Side-chain replacements in a minibinder against a bacterial cupredoxin domain

Target, a cupredoxin domain-containing protein from an Alphaproteobacteria bacterium: MNNWKACMMAAVAAAGVVSGAKGAEVAVDQKDLKFVPDVVTLKAGDSIRFTDTDRIAHDVTIDSPGGASEDKGMAEYNQHIVVKFDKAGAYQAHCRIHPQMHMTIMVRP

Starting minibinder, 66 residues: MSEEDARELRRLIRLLERRARRSPRYREPYEYLIRWMKSKAARGKDLRKVIDNGYLFLRQALKAEQ

The predicted pose of the binder on its target:
């Protein structure tokens, strides 16, 4: 007679997508000095909600395909910044105070 | 606004400024943080939280520069 064994708990993180009349909103965390996830694919008109889940403040700066760079500001713990992407292209996001923090954002038409 | 916190913030900013000059590879992150801290102080925001972020940044920067 086999005894039951303790099963490993699998934590399934559900990514929250908020959909309205326009675009979807994709969640990205600033966690452990990283963007999580650090690669996302969007459609033109979608947004990213960046949430600082680190105890340290983090910046969101968006680098556009044309070379423009726009500082969206600092988020502190539990604050968020929402960025909408209306034009297709390959974007980067990075933190100005933690240079190792960067991600790729692919926006499709 | 606490005078103790203001003095501590000024000391921390001077330390970060000195580190920016000694760390040319990482100077821009330091300078951005310093500007943010000064802006928060000028607006009378919670100086204790600003100071705590400065120390956390410094700890991370020291590790990265090894």
């Amino acid at each position: 007679m086999n005894n039951w064994k303790a099963c490993m708990m699998a934590a399934v993180a559900a990514a929250g997508v908020v959909s309205g009349a326009k675009g979807a909103e994709v969640a990205v965390d600033q966690k452990d000095l990283k963007f999580v996830p650090d690669v996302v694919t969007l459609k033109a008109g979608d947004s990213i909600r960046f949430t600082d889940t680190d105890r340290i403040a983090h910046d969101v700066t968006i680098d556009s395909p044309g070379g423009a760079s726009e500082d969206k500001g600092m988020a502190e713990y539990n604050q968020h910044i929402v960025v909408k992407f209306d034009k297709a292209g390959a974007y980067q996001a990075h933190c100005r105070i933690h240079p190792q923090m960067h991600m790729t954002i692919m926006v499709r038409p | 606004m606490s005078e103790e916190d203001a003095r501590e913030l000024r000391r921390l900013i001077r330390l970060l400024e000195r580190r920016a000059r000694r760390s040319p590879r990482y100077r821009e992150p330091y300078e951005y943080l310093i500007r943010w801290m000064k802006s928060k102080a000028a607006r009378g925001k919670d100086l204790r939280k600003v100071i705590d972020n400065g120390y956390l940044f410094l700890r991370q920067a020291l590790k990265a520069e090894q």

The site on the target consisted of strand residues D59, D71, G73 and M74, together with L33 and the loop segments R55 to A57, E76 and R96 to P99. The binder faced it with its second and third helices. The structures and binding effects described here came from prediction and were never measured, so they are plausible estimates at best.

Each mutant was built on the best design so far, called the parent, and compared with it. The first combined P29->V and K40->Y in the binder's second helix, and it ranked far worse. P29 had rested against target I97 and P99, while K40 had formed a salt bridge with target E76. Tyrosine cannot supply that charge, but the mutant had no reliable bound structure, and neither replacement could be blamed alone.

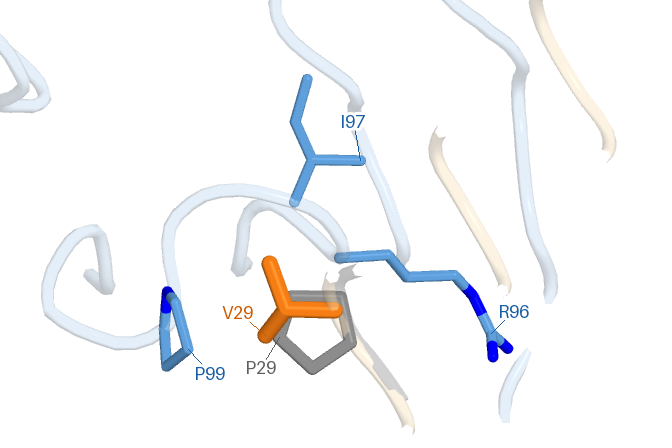
P29->V, laid onto the parent's pose near target R96, I97 and P99, with the old side chain gray, the new one orange and target residues blue. In every panel, a dashed line is a polar contact in that particular model; the text goes by what most predictions agree on, which may be fewer bonds.

F57->R with Q60->L, both in the third helix, was predicted to weaken binding greatly. F57 had lain against target I97, and Q60 against target L33. Putting a charge beside a hydrophobic isoleucine may have been costly, although the complex was too uncertain to show this.

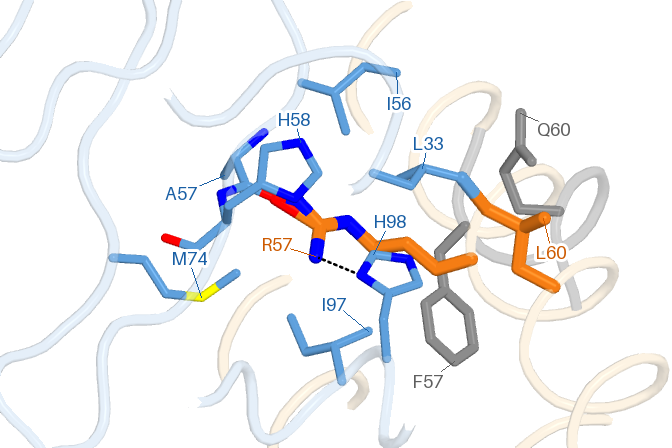
F57->R and Q60->L with target L33, I56, A57, H58, M74, I97 and H98.

Y32->R, in the second helix, was strongly disfavored by the calculation. The tyrosine had hydrogen-bonded to target D59 and D71 while fitting against M74, R96 and I97. Arginine might seem a good partner for aspartates, but it lacks the aromatic ring and would bring its charge near R96. No dependable binding mode emerged.

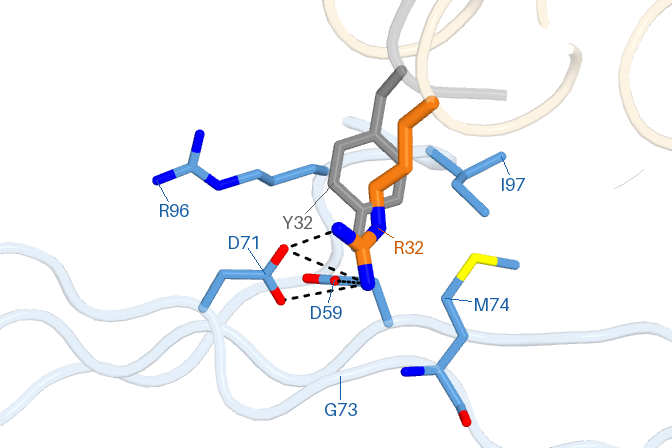
Y32->R with target D59, D71, G73, M74, R96 and I97.

The pair W36->K and F57->I was far inferior by the score. W36, in the second helix, had covered target A57, M74 and E76. Removing its ring along with that of F57 presumably cost much hydrophobic contact, though the mutant could not be placed on the target with confidence.

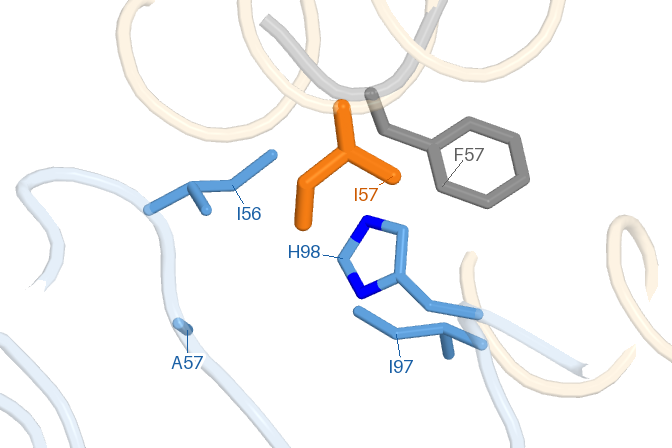
F57->I, superimposed on the parent's pose, beside target I56, A57, I97 and H98.

N53->L, in the third helix, ranked much worse. The asparagine had made a hydrogen bond to the backbone of target A57. Leucine is similar in size but has no polar group to offer, which may explain why no convincing complex was found.

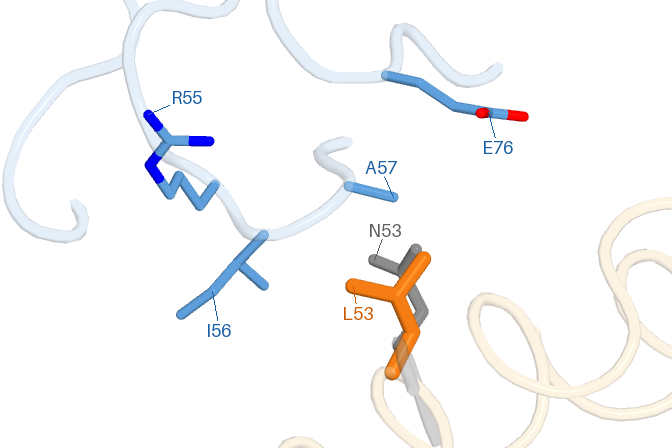
N53->L near target R55, I56, A57 and E76.

Replacing the binder's own L33, with L33->N, was predicted to weaken binding sharply. This second-helix leucine had leaned on target I97, and a shorter, polar amide was probably a poor match for that surface. The mutant's position on the target remained unresolved.

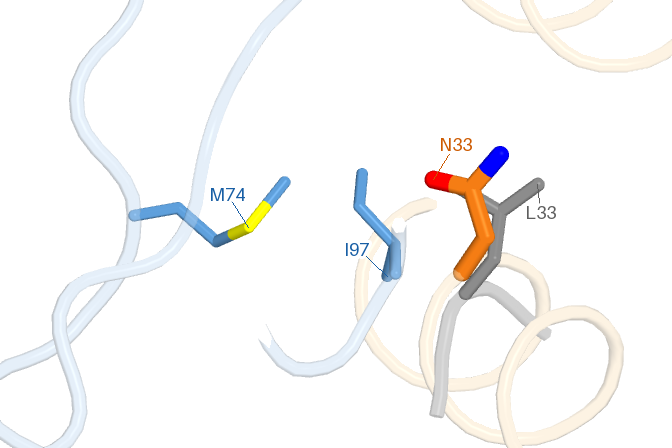
Binder L33->N beside target M74 and I97.

F57->Y ranked about level with the parent. The tyrosine stayed on target I97, hydrogen-bonded to its backbone and also reached I56 and H98, while binder L56 picked up target R55. These added contacts brought no clear benefit, and the starting design remained the parent.

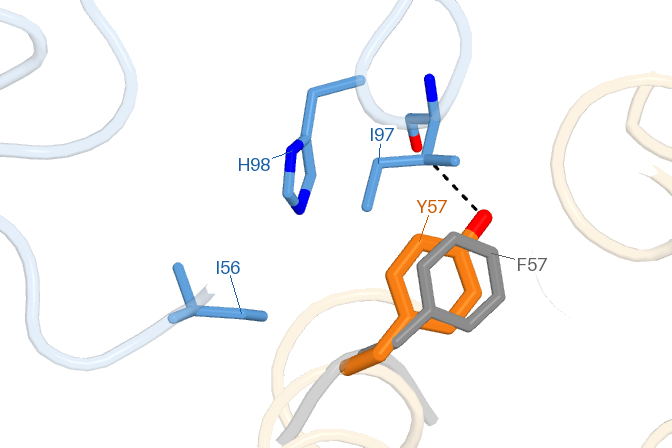
F57->Y with target I56, I97 and H98.

The calculation heavily disfavored P29->D combined with N53->I. One replacement put a charge where proline had met target I97 and P99, and the other removed the amide that had bonded to the target's A57 backbone. Either could have hurt, and there was no trustworthy structure to examine.

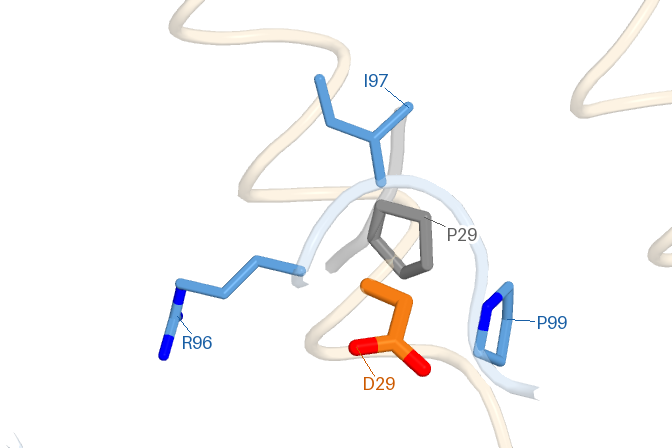
P29->D near target R96, I97 and P99.

Y26->M in the second helix and K49->S in the third were together predicted to strengthen binding. Neither original residue had touched the target consistently. Now the methionine lay against target P99, the serine hydrogen-bonded to target E76, and binder L56 reached target R55. Both replacements thus extended the interface, though their separate contributions were unknown. This mutant became the parent.

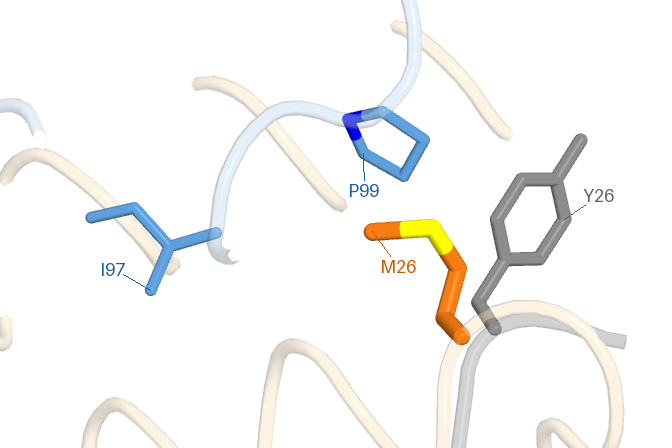
Y26->M beside target I97 and P99.

L56->K, in the third helix, left the score essentially unchanged. Like leucine, lysine lay along target R55 and I56, and it added a hydrogen bond to the R55 backbone. Its long hydrocarbon stem apparently stood in for leucine adequately, but the replacement was not kept.

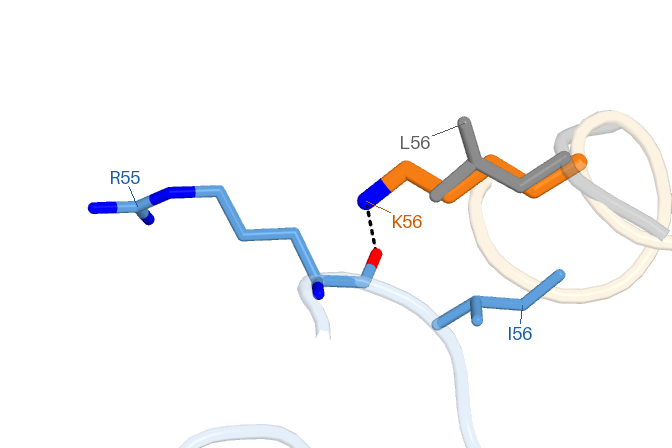
L56->K with target R55 and I56.

The binder's L33->M, paired with D46->P, was superior by the score. Methionine kept the hydrophobic contact with target I97, while position 46, in a binder loop, had no lasting target contact before or after. Binder W36 actually lost touch with target A57, and binder L56 with target R55, so the contacts did not explain the gain. A stiffer loop or a better fit on I97 was possible. Both replacements were carried forward.

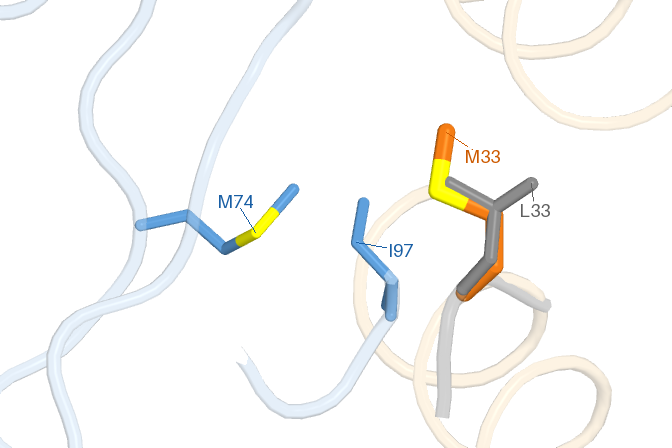
Binder L33->M beside target M74 and I97.

Y32->M ranked far below this new parent. Methionine still touched target M74, R96 and I97, and brushed D59, but the hydrogen bonds to D59 and D71 were gone. Hydrophobic bulk alone was evidently not enough beside those carboxylates.

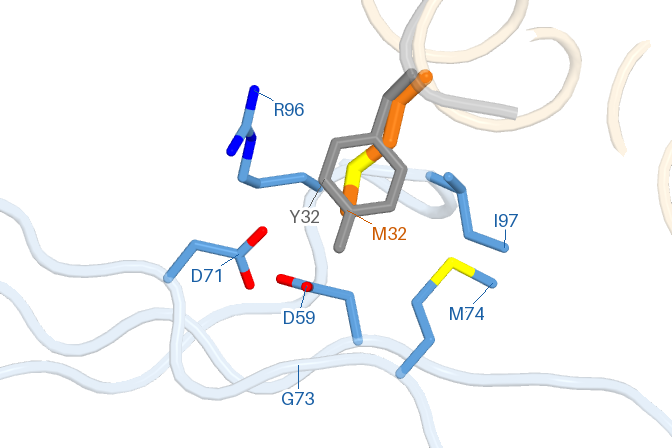
Y32->M with target D59, D71, G73, M74, R96 and I97.

K40->E together with F57->L was predicted to weaken binding. The salt bridge to target E76 gave way to a close approach of like charges. Binder K45 paired with E76 instead, but the hydrogen bonds from S49 to E76 and from N53 to the target's A57 backbone disappeared. Since L57 still touched target I97 and also reached I56 and A57, the charge reversal seemed the likelier cause, though it was not tested alone.

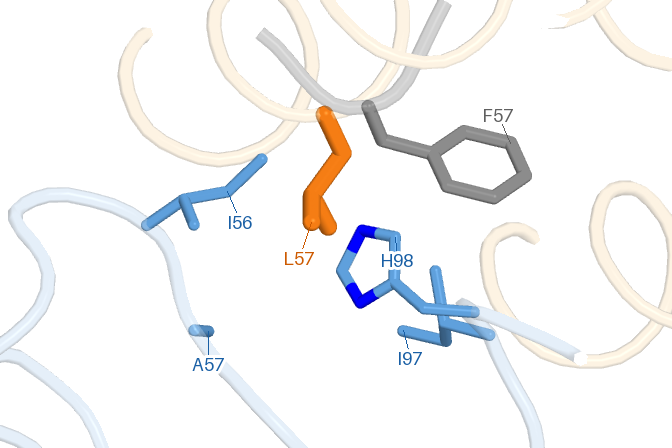
F57->L with target I56, A57, I97 and H98.

A mutant carrying L16->A and Y32->M was strongly disfavored. Position 16, in the first helix, made no regular target contact with either side chain, and M32 again lacked the hydrogen bonds to target D59 and D71. Y32->M alone had already caused a large drop, so it was enough to account for this one.

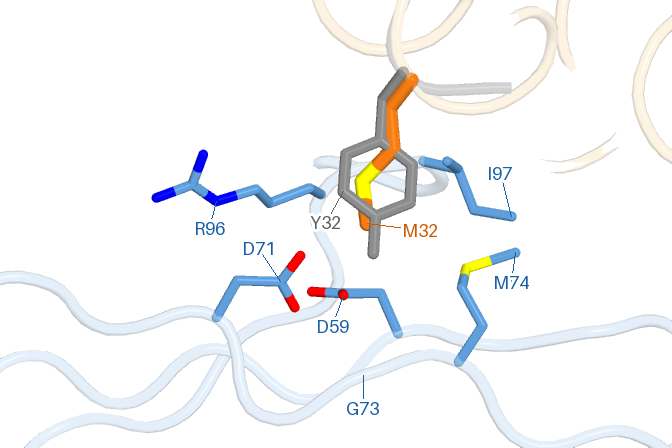
Y32->M, from the mutant also carrying L16->A, with target D59, D71, G73, M74, R96 and I97.

Q60->D was favored by the calculation. Glutamine had touched target L33 and I56. The shorter aspartate kept L33, gave up I56, and settled against target H98 with a hydrogen bond. Elsewhere, binder W36 regained target A57, and N53 lost a hydrogen bond it had been making to target E76. A carboxylate is a good partner for histidine, which probably explained the gain. D60 joined the parent.

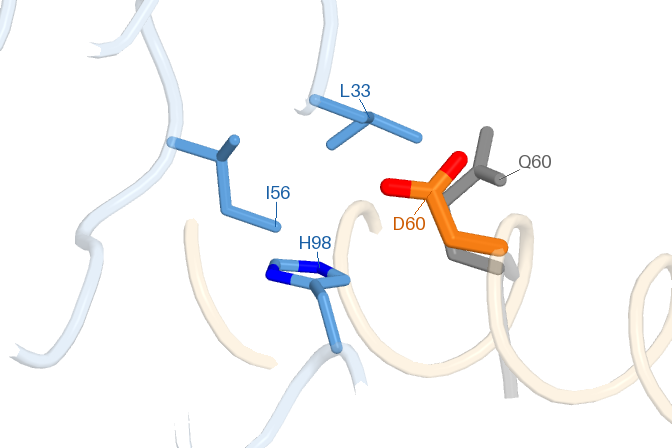
Q60->D with target L33, I56 and H98.

With W36->N, predicted binding became much weaker. Where tryptophan had spanned target A57, M74 and E76, the small asparagine reached only M74. The hydrogen bonds from binder S49 to E76 and from D60 to H98 also vanished, suggesting that the large ring helped seat the whole binder.

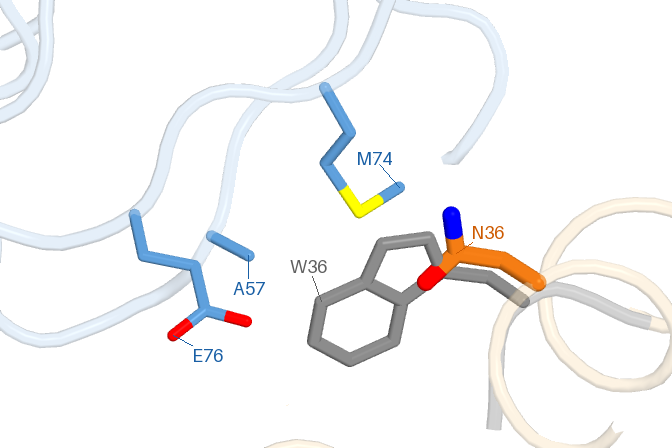
W36->N with target A57, M74 and E76.

F57->Y combined with D60->I ranked worse. Tyrosine again bonded to the backbone of target I97, but isoleucine touched only target L33 and gave up the hydrogen bond to H98. At target E76, binder N53 took over from S49. Because F57->Y had been neutral in an earlier parent, losing the aspartate was the more probable cause.

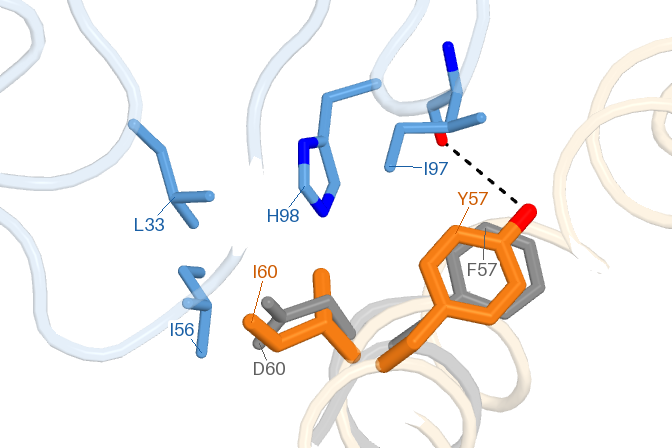
F57->Y and D60->I with target L33, I56, I97 and H98.

The double replacement S49->Y and L56->E was inferior by the score. Tyrosine preserved the hydrogen bond to target E76 and lay against it, glutamate kept the contact with target I56, and binder K45 gained a salt bridge to E76. These contacts offered no clear reason for the decline.

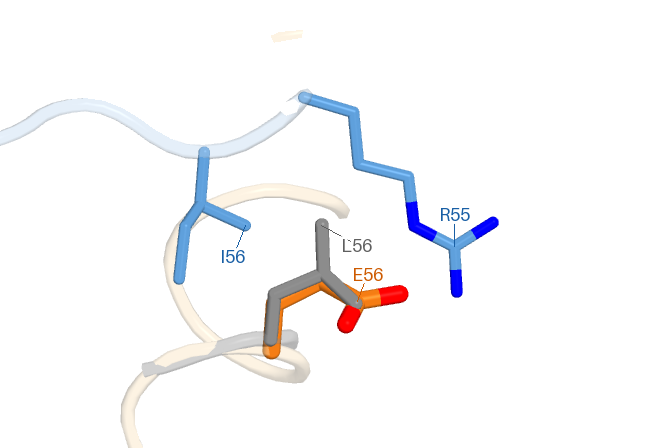
L56->E beside target R55 and I56.

Y32->H with L56->W was disfavored by the calculation. Histidine hydrogen-bonded to target D59 and stayed against R96 and I97, but it no longer reached D71 or M74. Tryptophan touched target R55 as well as I56. Binder R35 no longer sat near the like-charged target R96, but D60 lost its bond to target H98. The shorter reach at position 32 was a plausible cause, although W56 may have contributed.

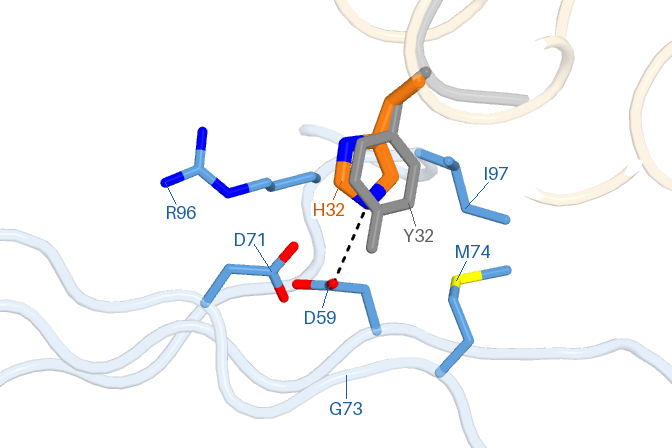
Y32->H with target D59, D71, G73, M74, R96 and I97.

The best design overall carried Y26->M, L33->M, D46->P, K49->S and Q60->D. It ranked far better than the starting design, and its interface was predicted with confidence.

Final sequence: MSEEDARELRRLIRLLERRARRSPRMREPYEYMIRWMKSKAARGKPLRSVIDNGYLFLRDALKAEQ

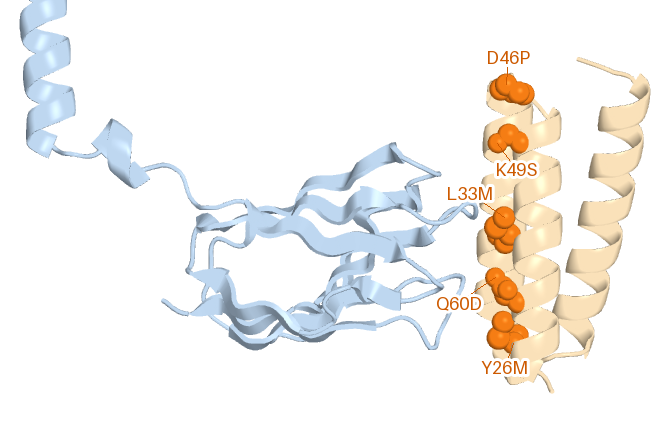
The whole final complex, with the target pale blue, the binder pale orange and the side chains that differ from the start as orange spheres.

For this target, the predictions favored a hydrophobic core with well-placed polar partners around it. Binder Y32 and W36 were central: a tyrosine able to reach both target D59 and D71, and a broad ring across target A57, M74 and E76. Target I97 was best covered by nonpolar groups, here P29, methionine at 33 and phenylalanine or tyrosine at 57, with M26 extending the patch to target P99. The favored polar partners were N53 for the target's A57 backbone, D60 for target H98, and K40 and S49 for target E76. Binder E28 paired with target R96 but was never varied, and position 56 accepted leucine or lysine.

The predictions argued against replacing Y32, shrinking W36, putting a small polar residue at binder position 33 or making position 53 hydrophobic. Less certainly, since the evidence came from double mutants, they disfavored a negative charge facing target E76 and charges against target I97. Extra contacts alone did not reliably improve predicted binding.